# Shaping a nanobody against LpqH

The target is LpqH, a lipoprotein from Mycobacterium, and the sequence used here may cover just one domain of it. The binding site consists of beta strands and neighboring loops.

Target sequence: MVCSTNEGRFSIAVGDMLTGVIVGLEPDASAVHSAGLGTVDGVVLSFTEGAPGNNATATKTGNSYKISGTATGVDNAGQQVSKTFEVDATCP

Starting nanobody (VHH): QVQLQESGGGSVQAGGSLKLSCAASGRVSSLLFVGWFRQAPGQDREFVATIYENGRTKYADSVKGRFTISRDNAKNTGYLQMNSLKPEDTAVYYCAARVVGPSSKWDFEYYWGQGTQVTVSS

Folding the sequences together gives this model.
Amino acid sequence: MVCSTNEGRFSIAVGDMLTGVIVGLEPDASAVHSAGLGTVDGVVLSFTEGAPGNNATATKTGNSYKISGTATGVDNAGQQVSKTFEVDATCP
Amino acid sequence: QVQLQESGGGSVQAGGSLKLSCAASGRVSSLLFVGWFRQAPGQDREFVATIYENGRTKYADSVKGRFTISRDNAKNTGYLQMNSLKPEDTAVYYCAARVVGPSSKWDFEYYWGQGTQVTVSS
Repeated sequence: MVCSTNEGRFSIAVGDMLTGVIVGLEPDASAVHSAGLGTVDGVVLSFTEGAPGNNATATKTGNSYKISGTATGVDNAGQQVSKTFEVDATCP
Repeated sequence: QVQLQESGGGSVQAGGSLKLSCAASGRVSSLLFVGWFRQAPGQDREFVATIYENGRTKYADSVKGRFTISRDNAKNTGYLQMNSLKPEDTAVYYCAARVVGPSSKWDFEYYWGQGTQVTVSS
């Protein structure tokens, strides 16, 4: 699990390169802006703030974040896929 | 459109060294993290190493102490220095990266390279 800030962008990366999640959000958890879930069952899934069928929220307790929401992607047949996600992380 | 191009593979005797490069090109604002996986014939692809935007690294136990991952953010390039190579390290090495695309600082995209062969002879 990796927490970083680059040019005003705060992000949390959890898990490995294949199945891991990267989340872009406000450091105080007031808004979640994006999340990349990578490839799930052959579909690249992501959450994008403002996109149809996409949502996410976060709460912060101390240095711990709980992030949950719904991400979407497009399968090989061109059909939209929707999946919920949850990320728990503690930043140093 | 982003492409990851691996280079630096080849053949070496056991105990030798190789340095792999993974360059991200195209519409890329920055490199969030880059990593390496490898696949030997008849085996599943396995994790080798990852370096994150903040410089933190992770390694598979099988390569700790022998491999070193690094990055050059100005070139959007990751490197894997492989020392004390063993025949068991023979595999196709794949680069994978999570990048920030050009649309916004929140535009997270994920790509794989095509692979580069590393062969270590005894």

Numbering runs sequentially along each chain and follows no antibody scheme. The structures are computed rather than measured, so read every effect on binding as a prediction. Each mutant is made from, and compared with, the best design so far, called the working design.

## 1. Y110->F

What happens when Y110->F removes a hydroxyl from the binder's CDR3?

The edit is computed to be favorable. Y110 packs against target M17 and hydrogen-bonds to its backbone. F110 gives up that bond but touches both M17 and L18, suggesting that a nonpolar ring suits this greasy loop. Elsewhere, binder K105 gains a hydrogen bond to the target's G8 backbone. F110 is carried forward.

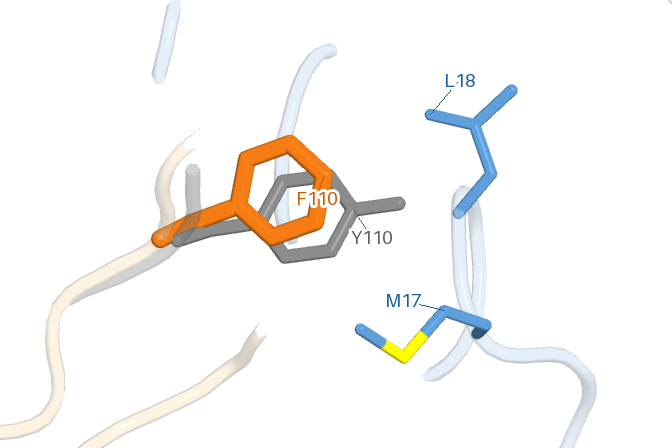
Y110->F is shown with the old side chain in gray, the new one in orange, and target M17 and L18 in blue. In every panel, a dashed line is a polar contact in that particular model; only those that persist from model to model count as bonds in the text.

## 2. F108->D

How does the binder fare with F108->D in CDR3?

This mutant badly underperforms in silico and is dropped. F108 lies across target R9, I22, V23, G24 and S34. The mutant cannot be placed reliably, but a short, charged side chain is probably a poor cover for this strand surface.

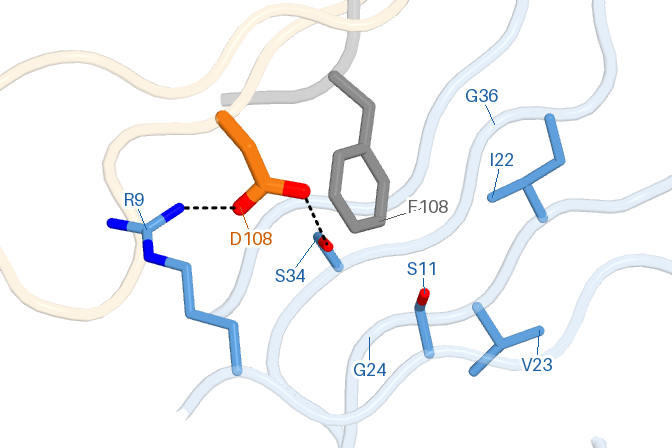
F108->D is shown with target R9, I22, V23, G24 and S34.

## 3. Y52->T

What follows from Y52->T in CDR2?

The edit is predicted to be harmful, so Y52 stays. Tyrosine rests against target V2 and hydrogen-bonds to the G15 backbone. Threonine may be too short to do both, although the mutant's placement is too uncertain to confirm this.

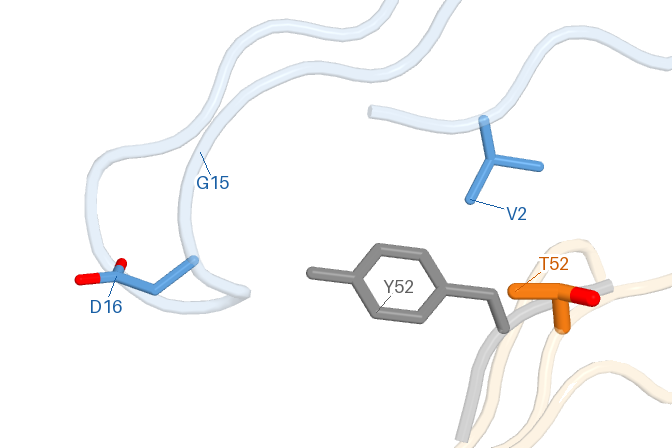
Y52->T appears beside target V2, G15 and D16.

## 4. A97->G

What is the effect of A97->G at the base of CDR3?

It is computed to be unfavorable, and A97 is retained. Alanine only grazes target M17, and the mutant has no dependable pose, so contacts do not explain the result. Glycine might loosen the loop.

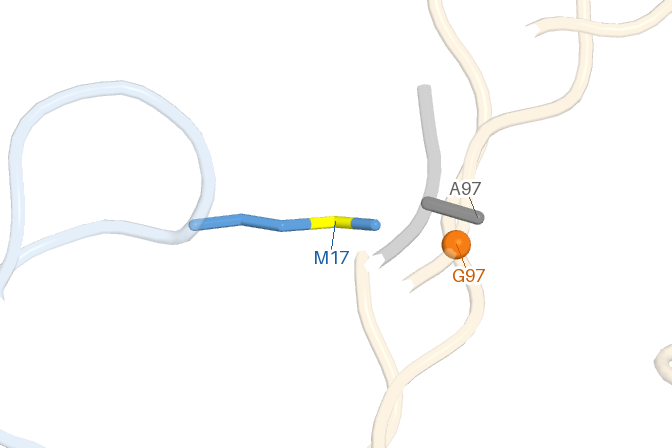
A97->G is shown near target M17.

## 5. V34->F and W106->Y

How do V34->F in CDR1 and W106->Y in CDR3 fare together?

The pair is predicted to be harmless, with no clear gain, and the working design is unchanged. Binder position 34 remains at the fringe of target M17. Like tryptophan, Y106 contacts target R9, G24 and H33 and makes a backbone hydrogen bond to S34, so either ring appears able to serve here.

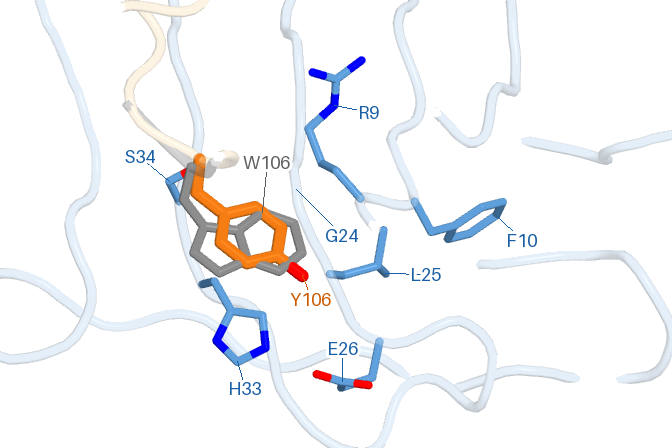
W106->Y is shown with target R9, G24, H33 and S34.

## 6. L32->F

What does L32->F do in CDR1?

The mutant underperforms in silico and is set aside. L32 touches target I22, while F32 also reaches S11 and A13. However, binder F33 loses target A13, and binder F108 loses target V23 and G24. The larger ring may gain its contacts at its neighbors' expense.

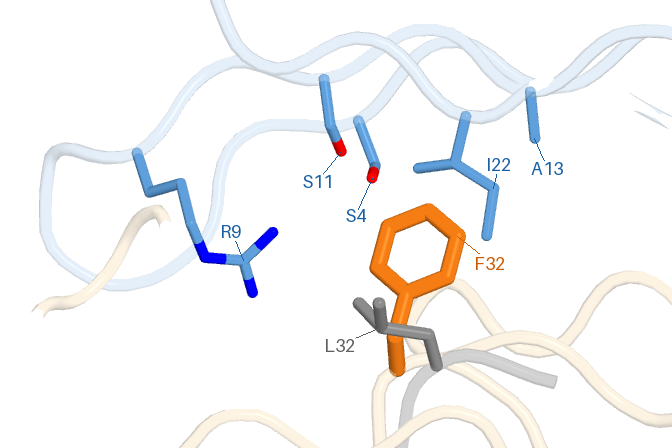
L32->F appears with target S11, A13 and I22.

## 7. F33->E

What happens when F33->E puts an acid in CDR1?

The edit is predicted to be helpful and joins the working design. F33 contacts target A13, M17 and I22, whereas E33 keeps only M17. Meanwhile binder Y52, E53 and R56 gain packing against target A13, N6 and V2, respectively. Removing the ring may let CDR2 settle closer.

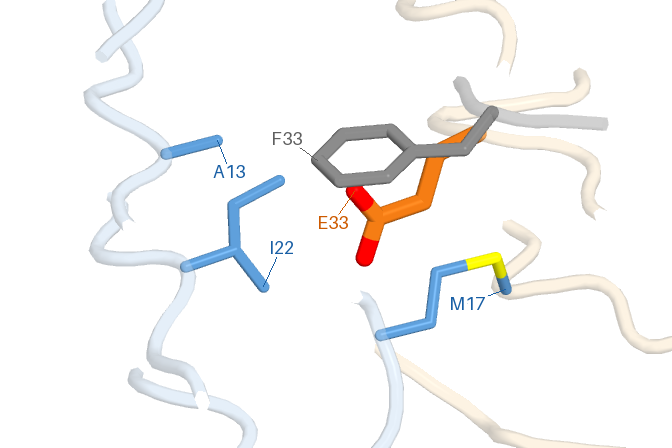
F33->E is shown with target A13, M17 and I22.

## 8. E33->Y and N54->Y

What comes of combining E33->Y in CDR1 with N54->Y in CDR2?

The combination is computed to be strongly unfavorable and is discarded. Y33 still touches target M17, and Y54 keeps target S4 while adding a hydrogen bond to the T5 backbone. Yet binder L32 loses target I22, and binder Y52 loses target A13 and its bond to G15. Added bulk may displace these neighbors, but neither edit can be blamed alone.

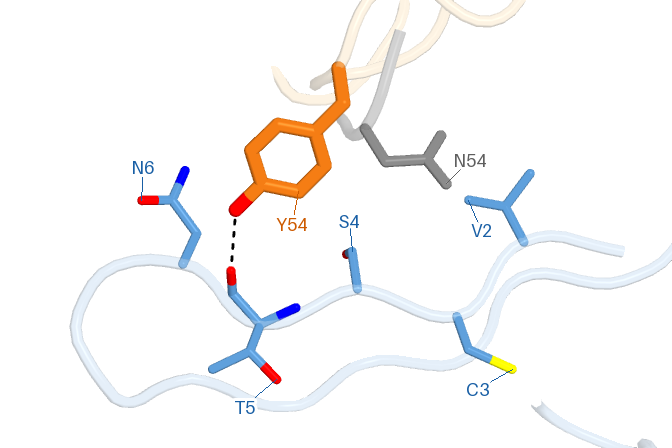
N54->Y is shown beside target S4, T5 and N6.

## 9. V34->Y and R98->M

How does the binder respond to V34->Y in CDR1 plus R98->M in CDR3?

The pair is predicted to be very harmful, and neither edit is kept. R98 lies against target I22 and G36 and hydrogen-bonds to the M17 backbone, a bond that methionine's side chain cannot donate. V34 hardly meets the target. With no trustworthy pose and two simultaneous edits, the cause remains open.

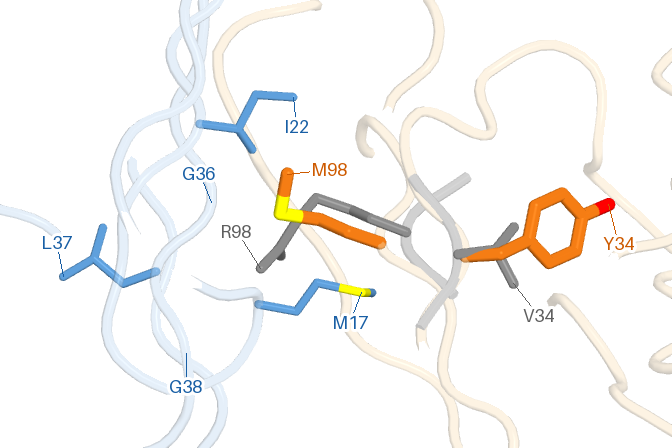
R98->M and V34->Y are shown with target M17, I22 and G36.

## 10. K58->R and V100->I

What results from K58->R in CDR2 with V100->I in CDR3?

This mutant outperforms the working design in silico and replaces it. Both original residues only skim the target. R58 now hydrogen-bonds to the backbone of target G15, and I100 packs against target R9. A little extra reach may help at either position, though their contributions cannot be separated.

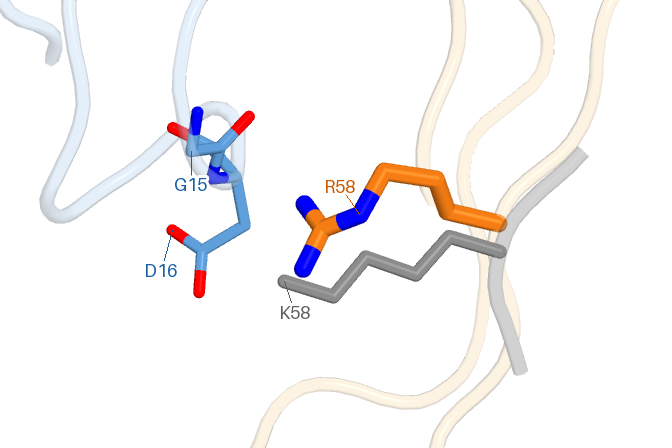
K58->R appears beside target G15 and D16.

## 11. T50->I

How does T50->I in CDR2 turn out?

It is computed to be highly unfavorable, so T50 remains. Threonine sits against target M17, and the mutant yields no reliable pose. Although isoleucine is a natural partner for methionine, its extra bulk or missing hydroxyl may be poorly tolerated here.

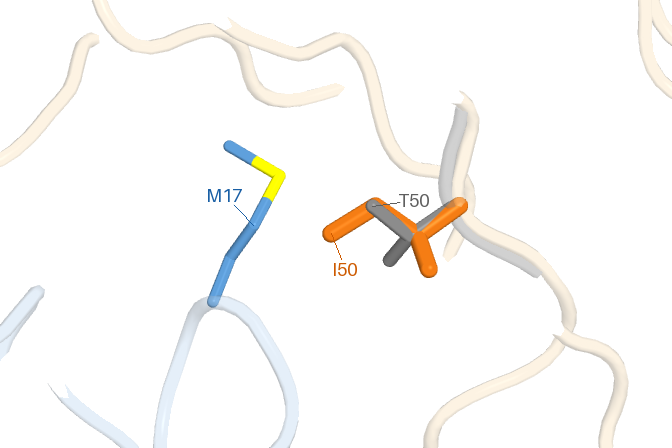
T50->I is shown with target M17.

## 12. F108->L

What does F108->L do in CDR3?

The edit is predicted to be harmful and is not adopted. F108 spans target R9, I22, G24, S34 and A35, but leucine retains only S34 and A35. Hydrophobicity alone seems insufficient without the breadth of a flat ring.

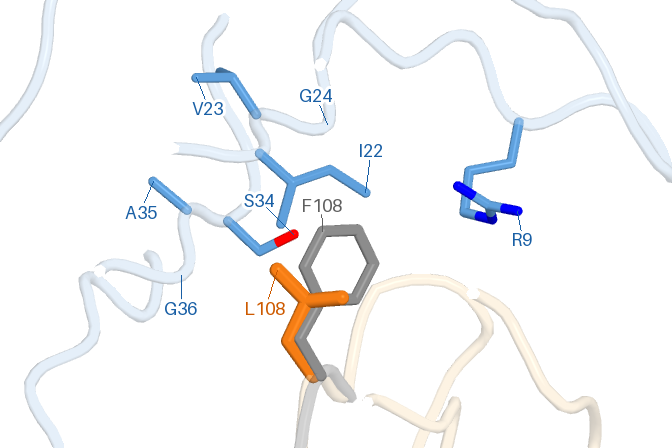
F108->L is shown with target R9, I22, G24, S34 and A35.

## 13. F110->I

What happens with F110->I in CDR3?

The mutant underperforms in silico, leaving F110 in place. In the working design the ring touches target M17 and V44, while isoleucine reaches only M17. Binder L32, T50 and Y52 also lose packing. The ring probably bridges these nonpolar target residues better than a shorter, branched chain.

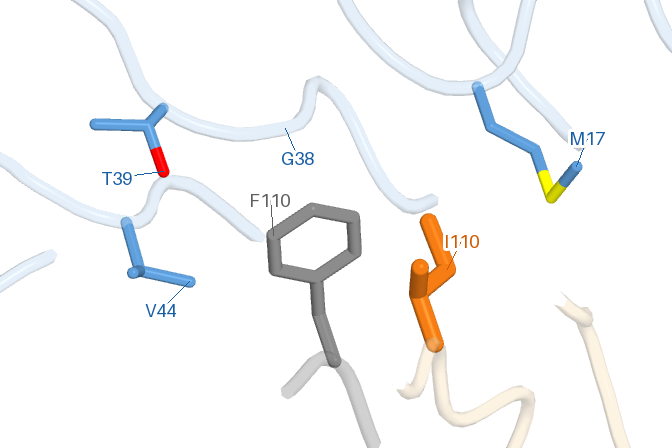
F110->I appears with target M17, G38, T39 and V44.

## 14. E33->D

What is the effect of E33->D in CDR1?

The edit is computed to be strongly unfavorable, and E33 stays. Both acids touch target M17. Binder N54 loses target S4, while binder R98 trades packing on target G36 for M17. These shifts do not readily explain so large an effect, but charge alone is apparently not what makes glutamate suitable.

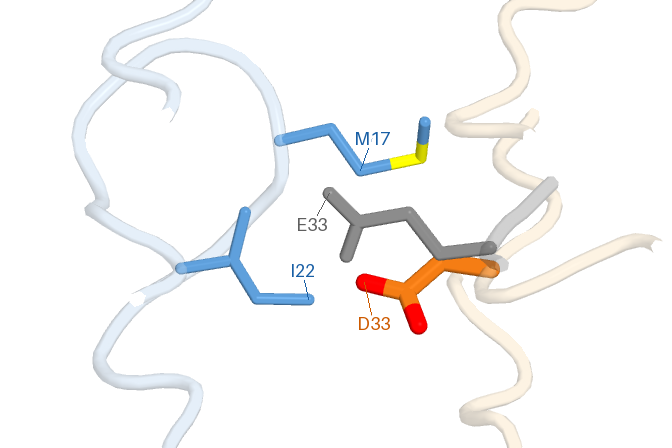
E33->D is shown beside target M17 and I22.

## 15. G35->V

How does the binder fare with G35->V in CDR1?

This edit is predicted to be very harmful and is dropped. G35 scarcely reaches target M17, and the mutant's position on the target is unresolved. Contacts offer no explanation, though valine might crowd the nanobody's own structure.

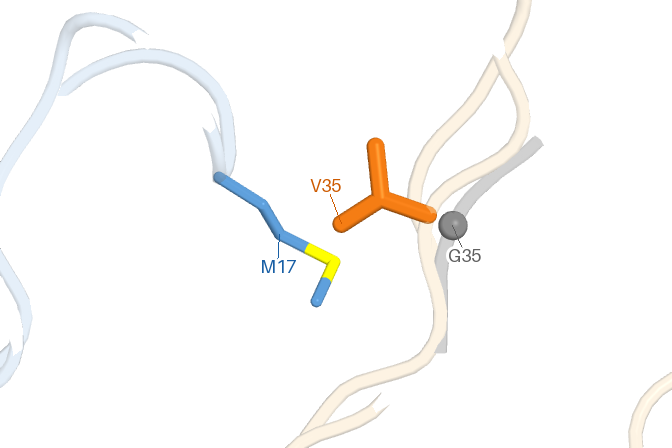
G35->V is shown near target M17.

## 16. F108->D

What does F108->D do in the CDR3 of the current working design?

It again underperforms in silico by a wide margin, so F108 is kept. The ring covers target R9, I22, G24, S34 and A35, whereas the aspartate mutant has no credible pose. Any attraction to target R9 seems unable to replace that packing.

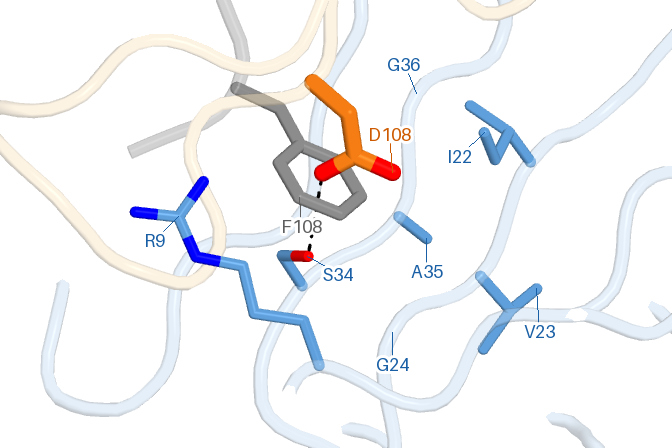
F108->D appears with target R9, I22, G24, S34 and A35.

## 17. L32->I

What follows from L32->I in CDR1?

The edit is computed to be unfavorable, and L32 remains. Leucine packs against target I22, which isoleucine only brushes. Since phenylalanine also fares worse, this position seems sensitive to both size and branching.

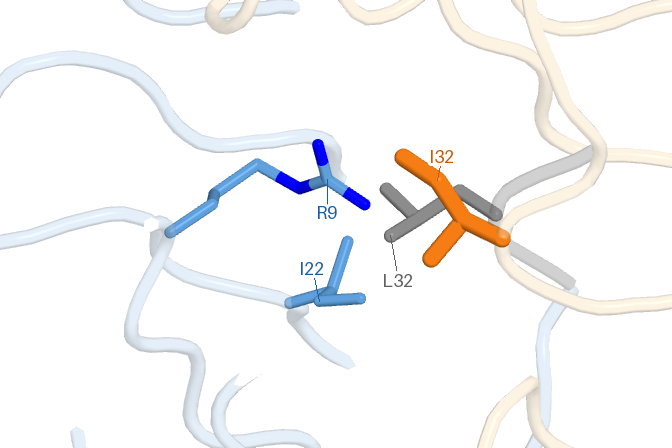
L32->I is shown with target R9 and I22.

## 18. R98->W

What happens when R98->W puts an indole ring in CDR3?

The edit is predicted to be helpful and is kept. W98 preserves arginine's contacts with target I22 and G36 and extends to L37 and G38. Glycines leave the strand backbone exposed, which plausibly suits a broad ring. Binder F110 also gains target T39, although binder T50 loses target M17 and binder Y52 loses its bond to target G15.

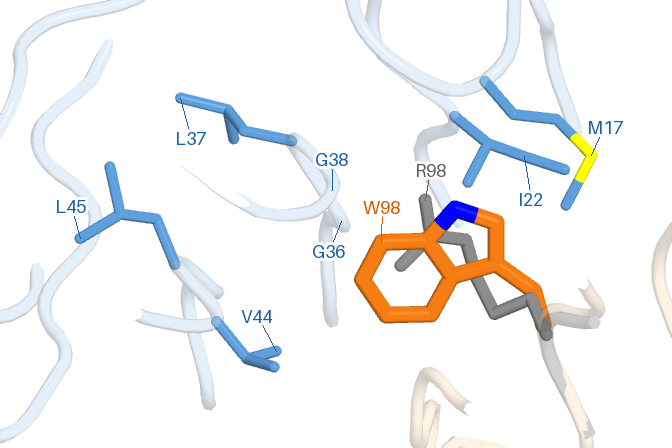
R98->W is shown with target I22, G36, L37 and G38.

## The resulting design

The best design overall carries F33->E, K58->R, R98->W, V100->I and Y110->F. It far outperforms the starting nanobody in silico, and its interface is predicted with confidence.

Final sequence: QVQLQESGGGSVQAGGSLKLSCAASGRVSSLLEVGWFRQAPGQDREFVATIYENGRTRYADSVKGRFTISRDNAKNTGYLQMNSLKPEDTAVYYCAAWVIGPSSKWDFEFYWGQGTQVTVSS

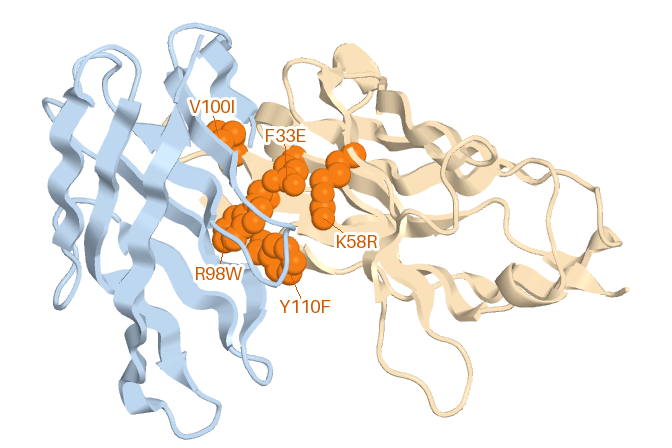
The whole final complex is shown with the target in pale blue, the binder in pale orange, and side chains that differ from the start as orange spheres.

## What this target wants from a binder

The predictions favor an aromatic CDR3 spread over the target's strands. Binder W98 covers target I22 and G36 through G38, binder F108 spans the patch around target G24 and S34, and binder F110 links target M17 to V44. Binder position 106 appears to accept tryptophan or tyrosine.

Around this core, binder F37 and W112 supply nonpolar packing for the target's M17 and L18 loop. The models prefer leucine at binder position 32, glutamate at 33 and tyrosine at 52. Binder E53 forms a salt bridge with target R9, which binder I100 and K105 also contact. Binder R58 and I100 are supported only as a pair.

The predictions argue against replacing the rings at binder positions 52, 108 and 110 with smaller side chains, especially aspartate at 108. They also disfavor shortening the acid at 33, adding bulk at 35 or 50, and placing glycine at 97. A new contact needs to be weighed against whatever the neighboring residues lose.